How does the starting design sit on its target, before any mutation is made? The target is a peptidyl-prolyl cis-trans isomerase from flowering plants (Mesangiospermae), a type of enzyme that speeds the cis-trans flip of peptide bonds next to proline. The binder is a minibinder of 94 residues. Structures and outcomes alike are computed, not measured: each verdict reflects how a structure prediction model rates the interface of that variant.

Target sequence: MSSSAAVGQVRASHILIKHQGSRRPASWKDPEGRIIKNTTRESAVSQLTVIREDIISGKSKFEDVASRISDCSSAKRGGDLGPFGRGQMQKPFEEATFALKVGEVSDIVDTDSGVHIIKRIA
Starting binder sequence: SEEERRESERYYNGADRVLDRFVAAAALLRRLGIDGEEDRAMYREMRRVMDRLYGLVDYIAPRRVVPDRRAYDELMREARAAADRHEAALRARQ

Predicted complex (target, then binder):
């Protein structure tokens, strides 16, 4: 039992790829946004689609990719966002996460932060 | 709640503005040339503070919640003081 969450909560990790349309098109690894401001939404989706396929096929581990690639500072924790309940995340993110089985990886989720894939841990 | 969401945006925007100051300062330092240990130490401090600010905005944005107010105020005080020092040092070189 490597993960846990309180009743009514889930726990998840994610990989976020920001793009020129993101709310803040810069990140901990691209502080001036030199790359992000030149990344289209379509390119971000394409990159994340390949990443998702590599993870699902077993070529890569979700947490390792998150640490290298994710534009969210949770990258420093393998993408782990910790536990959350309903009403505590942006709706598309919440809905996608609660629909997952533990261990499952979501389809691409779009929010004002950018595009995500989500892995449910608990 | 809608009120909490609106309030969280104010906290996000406050941190975002301070981040912009550090981004601008880092860019200016690079244009002037990072030379010697004093410049490297200044850049390292900029990076440390930016990392903490990114941690904060990355927490607030997807949750749309008000952060721990005491922790927020402490970080903003520290970050603004550092930004003031960096900007002053860089002005002296221009």
């Amino acid at each position: 039992m490597s993960s846990s969450a309180a009743v009514g909560q889930v726990r998840a990790s994610h990989i976020l790829i920001k793009h020129q349309g993101s709310r803040r098109p810069a990140s901990w690894k691209d502080p001036e946004g030199r790359i992000i401001k030149n990344t289209t939404r379509e390119s971000a989706v394409s990159q994340l689609t390949v990443i998702r396929e590599d993870i699902i096929s077993g070529k890569s581990k979700f947490e390792d990719v998150a640490s290298r690639i994710s534009d969210c500072s949770s990258a420093k924790r393998g993408g782990d966002l910790g536990p959350f309940g309903r009403g505590q995340m942006q709706k598309p993110f919440e809905e996608a996460t609660f629909a997952l089985k533990v261990g499952e990886v979501s389809d691409i989720v779009d929010t004002d932060s950018g595009v995500h894939i989500i892995k449910r841990i608990a | 709640s809608e009120e909490e969401r609106r309030e969280s945006e104010r906290y996000y925007n406050g941190a975002d503005r301070v981040l912009d100051r550090f981004v601008a300062a880092a860019a200016l330092l690079r244009r002037l040339g990072i030379d010697g240990e004093e410049d490297r130490a200044m850049y390292r401090e900029m990076r440390r503070v930016m990392d903490r600010l990114y941690g904060l905005v990355d927490y607030i944005a997807p949750r749309r919640v008000v952060p721990d107010r005491r922790a927020y105020d402490e970080l903003m005080r520290e970050a603004r003081a550092a930004a003031d020092r960096h900007e002053a040092a860089l002005r002296a070189r221009q």

In the predicted complex, two binder helices and the loop after them do the work. On helix 1, binder Y12 lies against target R23, binder D16 and D20 form salt bridges with target R24, and L19 rests on that same arginine. Farther along, V23 touches target E32, and R30 pairs with E32 while sitting close to target R34, a like charge. On helix 2, binder R47 hydrogen-bonds to the backbone of target W28, and Y54 covers the stretch from R24 to P31. Binder D58 hydrogen-bonds to target S73, at both its backbone and its side chain, and touches C72. Near the end of the helix, P62 and R63 lie against target M89, with R63 also bonding to the backbone of L81. In the loop, binder R64 pairs with target D112 and covers Q90.

What happens to the starting design with the candidate L19G/M50Q, which removes a leucine side chain from helix 1 and swaps a methionine for a polar glutamine on helix 2?

Result: It scores far below the current lead, which stays as it is. In the lead, binder L19 rests on target R24, while M50 only grazes P31. The model does not settle on a reliable pose for the variant, so its new contacts cannot be read. Glycine has no side chain to cover R24, which may be part of the loss, but the two mutations are not separated.

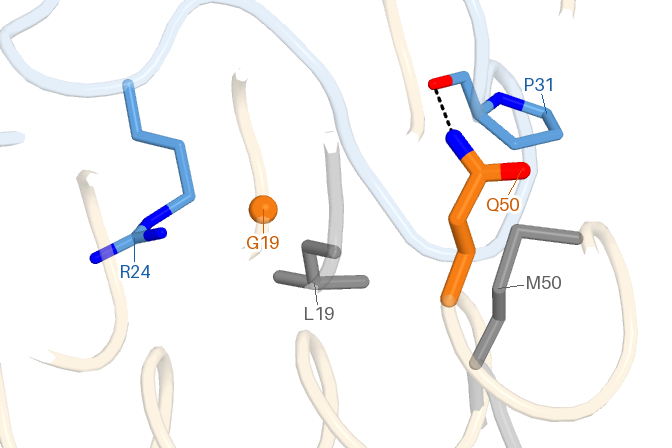
Close-up of L19G/M50Q, with the old side chains in gray, the new ones in orange and target residues R24 and P31 in blue. The close-ups each come from a single predicted structure, whose polar contacts are dashed; some don't hold up in repeat predictions, and the text doesn't count them.

How does V23E/A27D fare, placing two acids on the face of helix 1?

Result: This candidate is expected to hurt, and the lead is unchanged. Binder V23 starts out against target E32; as glutamate it reaches a salt bridge with R24 and touches P31. Binder A27, which hardly met E32 before, becomes an aspartate pressed against it. Two negative charges side by side probably repel, which could outweigh the new salt bridge. Binder Y54 also loses its hydrogen bonds to R24 and to the backbone of P31, along with its contact with A26.

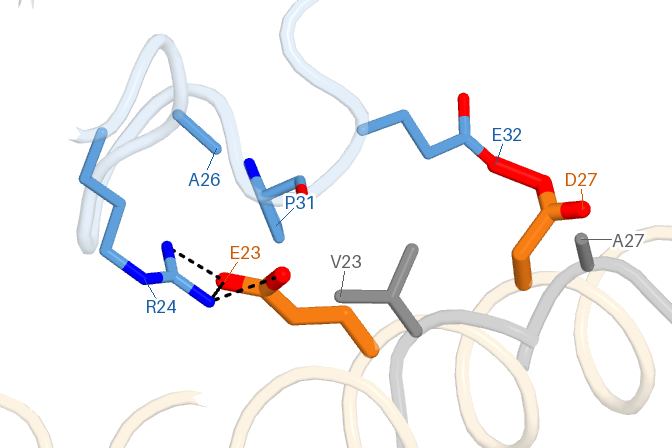
Close-up of V23E/A27D, with target residues R24, A26, P31 and E32.

What does P62L do, late in helix 2, where a proline gives way to a leucine?

Result: It comes out ahead in the prediction and becomes the current lead, so L62 is carried forward. Binder P62 touches target M89 and shares a backbone-to-backbone hydrogen bond with Q90. Leucine keeps both and adds contacts with L81 and F93. Because this mutation is made alone, the gain belongs to it. The likely reason is size: a larger greasy side chain fills more of a greasy patch. The one contact given up is that of binder D58 against the side of S73, whose hydrogen bonds remain.

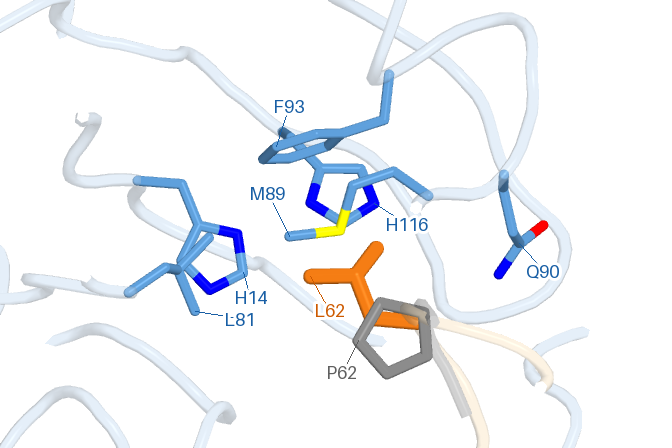
Close-up of P62L, with target residues H14, L81, M89, Q90, F93 and H116.

Next comes D58N/R64Y, which takes one charge off helix 2 and another off the loop that follows. Where does it land?

Result: It ranks far lower, and the lead holds. In the lead, binder D58 hydrogen-bonds to the side chain and backbone of target S73 and rests on C72, while R64 covers Q90 and forms a salt bridge with D112. The variant has no pose the model trusts, so nothing can be said about its contacts. Tyrosine carries no positive charge to pair with D112, a plausible cost, though asparagine at 58 may matter as much or more.

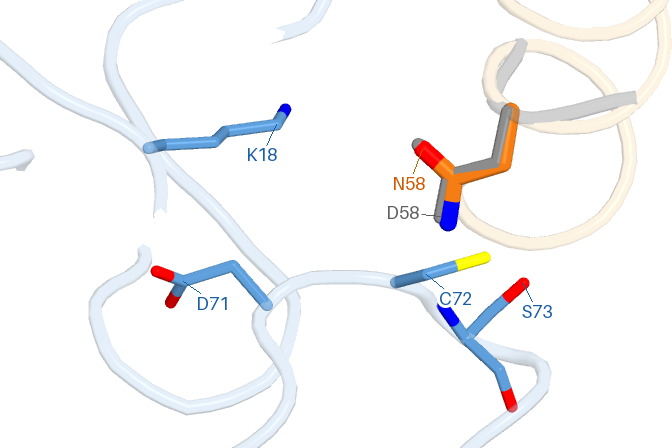
Close-up of D58N, laid onto the pose of the earlier design, with target residues K18, D71, C72 and S73.

Does D58N behave differently with another partner, in the candidate R47K/D58N?

Result: No, the complex is again predicted to be strongly destabilized, and the lead stays put. Binder R47 normally hydrogen-bonds to the backbone of target W28, and lysine keeps its positive charge. Once more the model finds no dependable pose. D58N is common to both of these large losses, which points toward position 58 without proving it. Asparagine is close to aspartate in size, so the missing negative charge is the natural suspect.

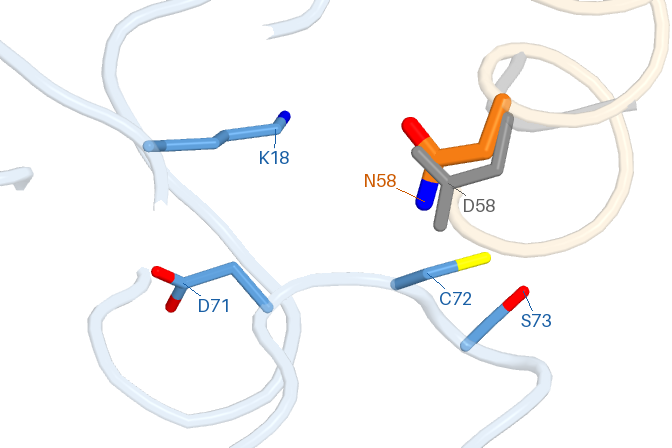
Close-up of D58N, again laid onto the pose of the earlier design, with target residues K18, D71, C72 and S73.

What about V23I/Y54R, a slightly larger aliphatic on helix 1 and an arginine in place of a tyrosine on helix 2?

Result: The candidate scores below the lead, which does not change. Binder V23 sits against target P31 and E32, but isoleucine there makes only slight contact with R24 and P31. Binder Y54 touches S27 and W28 and hydrogen-bonds to the backbone of S27; arginine keeps only W28. The salt bridge between binder E9 and target R23 goes too, as does the bond from R47 to the backbone of W28. A positive charge at 54 may suit this arginine-bearing part of the target poorly.

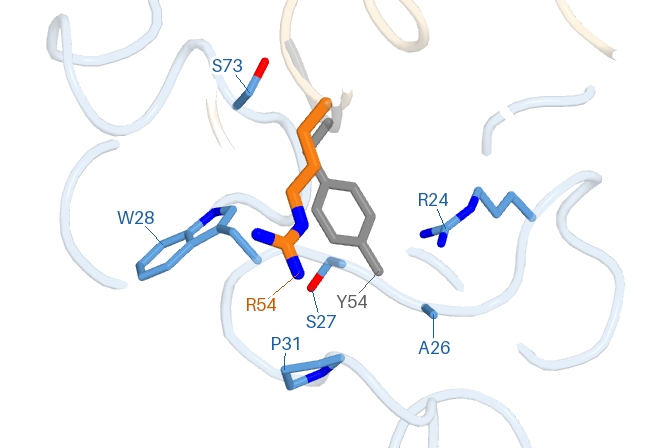
Close-up of Y54R, with target residues R24, A26, S27, W28, P31 and S73.

How does D51E/Y54N compare, with a longer acid and a small polar residue, both on helix 2?

Result: It scores level with the lead, which is kept. Binder D51 hardly meets target K76, whereas the longer glutamate forms a salt bridge with it. Binder N54 gains a hydrogen bond to R24 and still touches W28, but gives up S27. Elsewhere, the salt bridge from D20 to R24 and the bond from R47 to the backbone of W28 disappear. Gains and losses perhaps cancel.

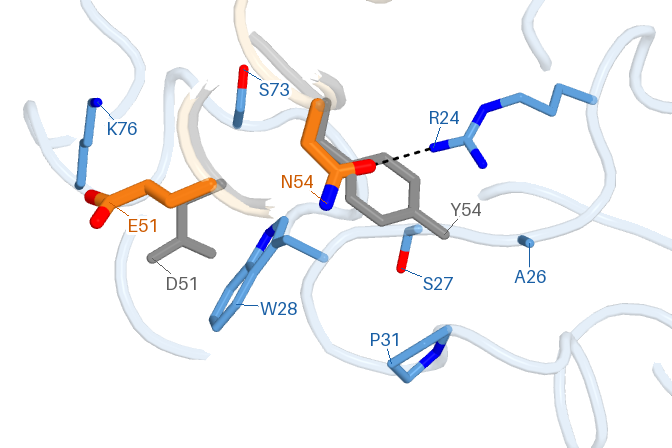
Close-up of D51E/Y54N, with target residues R24, A26, S27, W28, P31, S73 and K76.

Can V23L/R47M do better, with leucine on helix 1 and an uncharged methionine on helix 2?

Result: It comes out behind in the prediction, so the lead remains. Binder L23 still rests on target P31 but no longer touches E32. Methionine at 47 finds no lasting hold on the target, where arginine had bonded to the backbone of W28. Methionine's side chain cannot make that kind of polar contact, which may explain some of the drop. The share due to L23 is unknown.

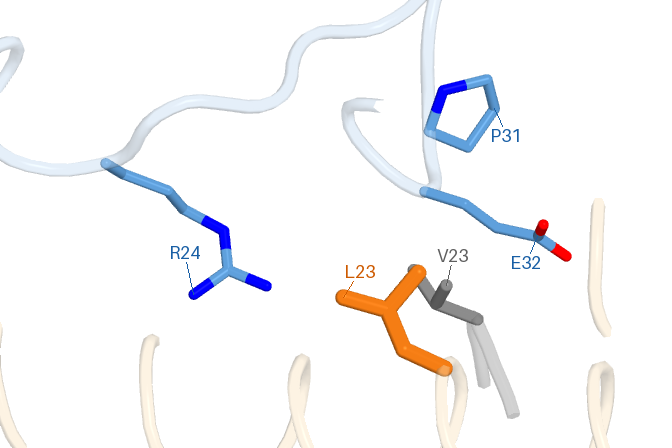
Close-up of V23L, with target residues R24, P31 and E32.

What follows from D16W/D51F, which replaces two acids, one on each helix, with large aromatics?

Result: There is essentially no change in rank, and the lead is retained. Binder D16 gives up its salt bridge with target R24, but tryptophan lies against the same residue. Binder F51 trades a faint touch on K76 for contact with W28. Y12 now reaches R24 and the backbone of Y54 bonds to S73, while L19 leaves R24, V23 leaves E32 and R47 loses the backbone of W28. Large aromatics add surface but remove charge, and the two effects may balance.

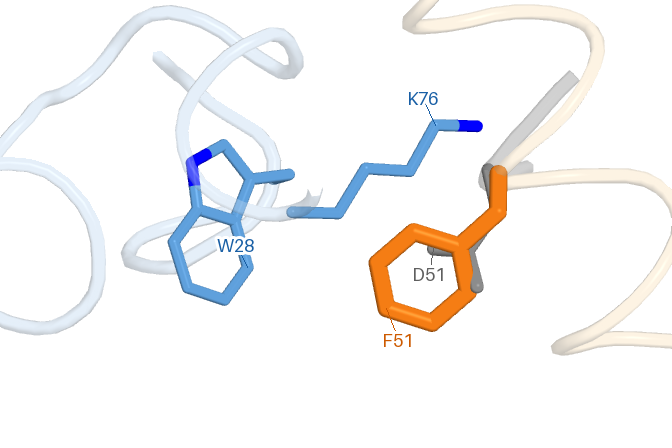
Close-up of D51F, with target residues W28 and K76.

And D16T/Y54D, which takes an acid away from helix 1 and puts one on helix 2?

Result: This candidate ranks higher and becomes the current lead, carrying T16 and D54 forward with L62. The contacts do not explain the gain. Binder T16 only brushes target R24, where D16 had a salt bridge. D54 keeps its place against W28 but loses S27, and the bond from R47 to the backbone of W28 is gone as well. A negative charge at 54 may suit the positive surroundings, but neither mutation can be credited on its own.

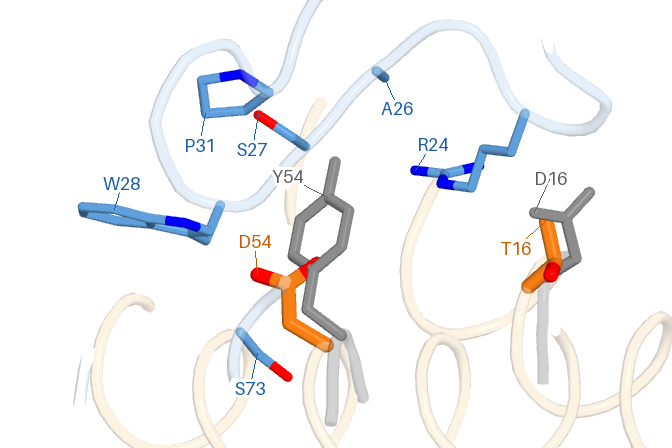
Close-up of D16T/Y54D, with target residues R24, A26, S27, W28, P31 and S73.

Is a greasier pair tolerated, as in V23M/D54I?

Result: It is expected to hurt badly, and the lead stands. Binder M23 keeps target P31 but drops E32. I54 still lies against W28, just as D54 does, so that contact cannot account for the fall. The salt bridge between binder D20 and target R24 also vanishes. Losing the negative charge at 54 is one possible cause, with the change at 23 mixed in.

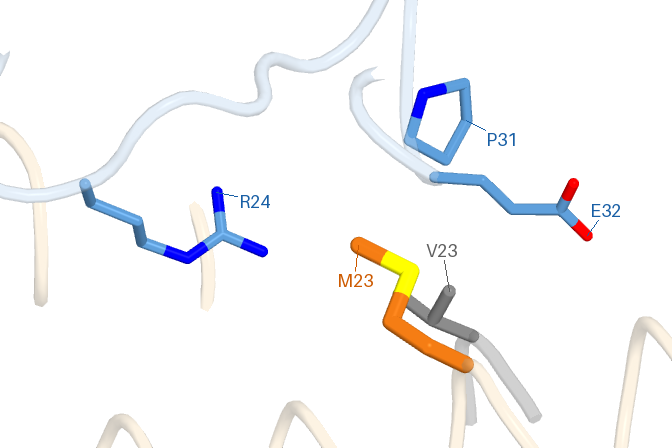
Close-up of V23M, with target residues R24, P31 and E32.

How does L19V/D58S do, shortening a side chain on each helix?

Result: It scores far below the lead, which is unchanged. Binder V19 scarcely reaches target R24. S58 makes only light contact with C72 and S73, and both hydrogen bonds of D58 to S73 are gone. Serine is shorter than aspartate and has no charge, a likely handicap here. The salt bridge from D20 to R24 and the contact of D54 with W28 are lost too, so the damage is spread widely.

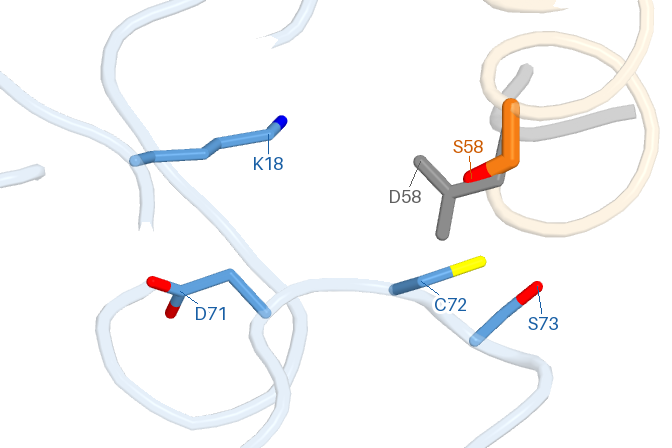
Close-up of D58S, with target residues K18, D71, C72 and S73.

What does G14L/G55E bring, giving side chains to two glycines, one on each helix?

Result: It is predicted to stabilize the complex and becomes the current lead, so L14 and E55 join L62, T16 and D54. Binder G55 hardly meets target S73, while glutamate rests on S73, hydrogen-bonds to it and forms a salt bridge with R77. Opposite charges at 55 and R77 offer a sensible reason for the gain. L14 has no lasting contact with the target, so any part it plays is not visible at the interface. Binder R64 also gains a hydrogen bond to Q90.

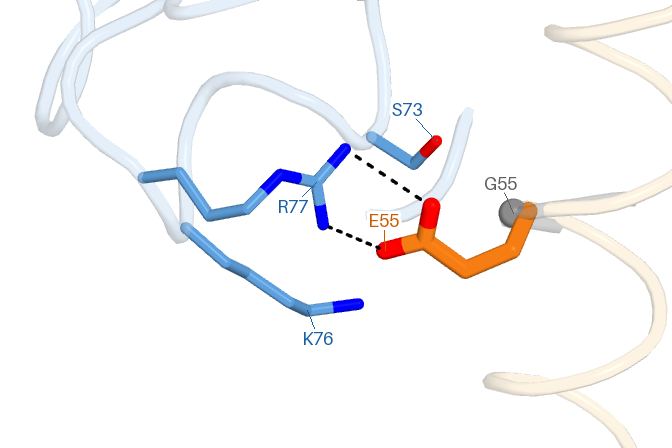
Close-up of G55E, with target residues S73, K76 and R77.

Does A61S, a single mutation near the end of helix 2, shift the balance?

Result: It comes out even with the lead, which is kept. The backbone of binder residue 61 bonds to target Q90 before and after. Serine adds a hydrogen bond to S113, and binder R30 regains its salt bridge with E32. These additions bring no predicted benefit, and the contacts do not show why.

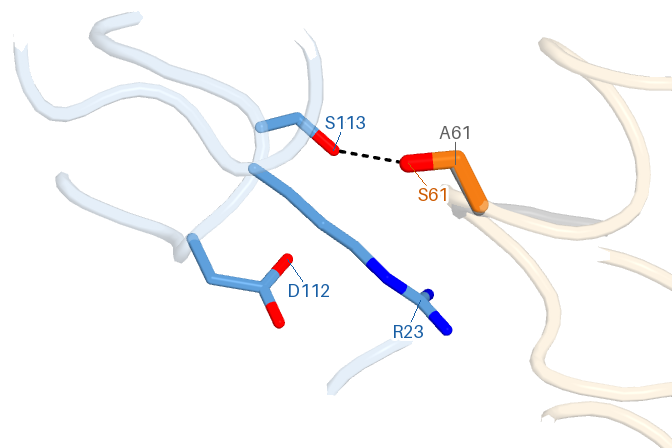
Close-up of A61S, with target residues R23, D112 and S113.

What if the glutamate at 55 loses its charge and the leucine at 19 shrinks, as in L19A/E55Q?

Result: The candidate ranks lower, and the lead is unaffected. Binder Q55 only skims target S73, without the hydrogen bond or the salt bridge to R77 that E55 makes. Glutamine has no charge to offer R77, which is a likely part of the loss. A19 has little reach toward R24, although T16 moves into contact with that residue.

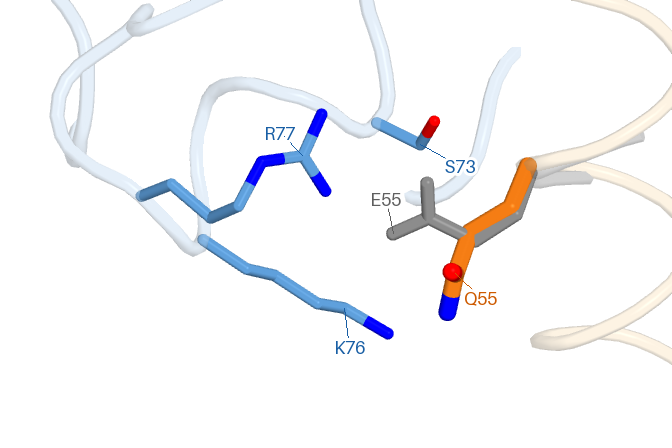
Close-up of E55Q, with target residues S73, K76 and R77.

Can a longer polar residue serve at 58, in the candidate L19N/D58Q?

Result: It is predicted to destabilize the complex by a wide margin, so the lead stays. Binder Q58 still rests on target C72 and finds a hydrogen bond to K18, but loses S73. N19 hardly meets R24, and D20 drops its salt bridge there. R47 regains the backbone of W28, and R30 pairs with E32 while again sitting close to R34. Glutamine, though long enough to find a new partner, lacks the charge of aspartate, which may be why it falls short.

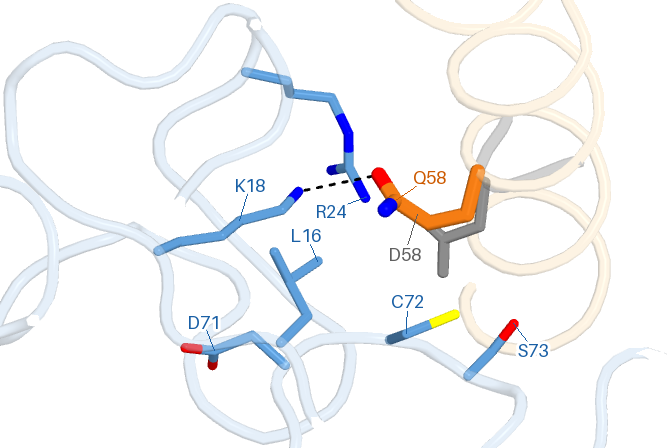
Close-up of D58Q, with target residues L16, K18, R24, D71, C72 and S73.

How does L19D/R47L turn out, with an acid facing an arginine on helix 1 and a leucine replacing an arginine on helix 2?

Result: It scores below the lead, which is retained. Binder D19 forms a salt bridge with target R24, and T16 comes to rest on R24 as well. L47 makes no lasting contact, where R47 had lightly touched W28 and P31. Since D20 already pairs with R24, another acid beside it may add little, but the contacts do not settle which mutation costs more.

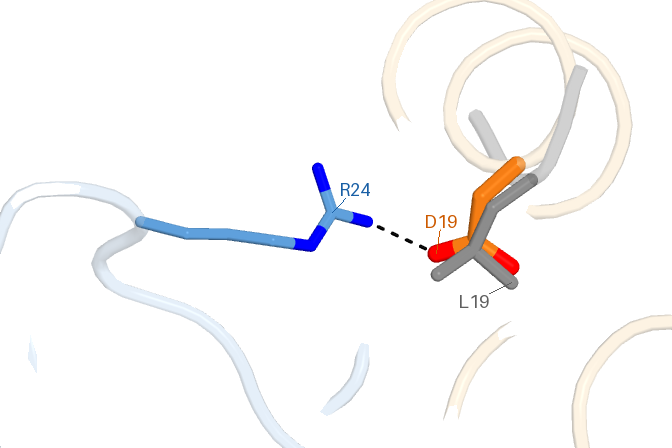
Close-up of L19D, with target residue R24.

Which design is the overall best? It is the one carrying G14L, D16T, Y54D, G55E and P62L, and it is predicted to rank far above the starting design.

Final binder sequence: SEEERRESERYYNLATRVLDRFVAAAALLRRLGIDGEEDRAMYREMRRVMDRLDELVDYIALRRVVPDRRAYDELMREARAAADRHEAALRARQ

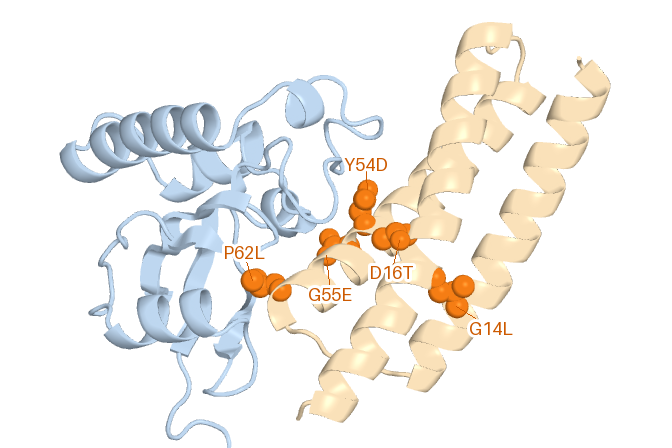
The whole final complex, with the target in pale blue, the binder in pale orange and the side chains that differ from the start as orange spheres.

What, then, does this target want from a binder? The predictions favor a greasy side chain at binder 62, against target L81, M89 and F93; leucine over proline is the clearest lesson, because it is tested alone. They favor aspartate at 58, facing S73 and C72: asparagine, serine and glutamine all come with large predicted losses, though always beside another mutation. Glutamate at 55 looks well suited to S73 and R77, and glutamine there comes with a loss.

On helix 1, leucine at 19 and valine at 23 are best left alone. Every replacement tried at either position, whether smaller, larger, polar or charged, sits in a candidate that ranks lower, again never by itself. The acids at 9 and 20 match target R23 and R24, but an acid at 16 seems dispensable. At 54, aspartate is in the winning design, while arginine and isoleucine appear in losing ones; its benefit is still tangled with D16T. Arginine at 47 is uncertain, since its bond to W28 is absent from the best design, yet its replacements all appear in losing candidates.

What the predictions advise against is an acid pressed against target E32, the loss of the charge at 58, and counting contacts as if each were a gain. Several candidates add a hydrogen bond or a salt bridge and still fail to move ahead.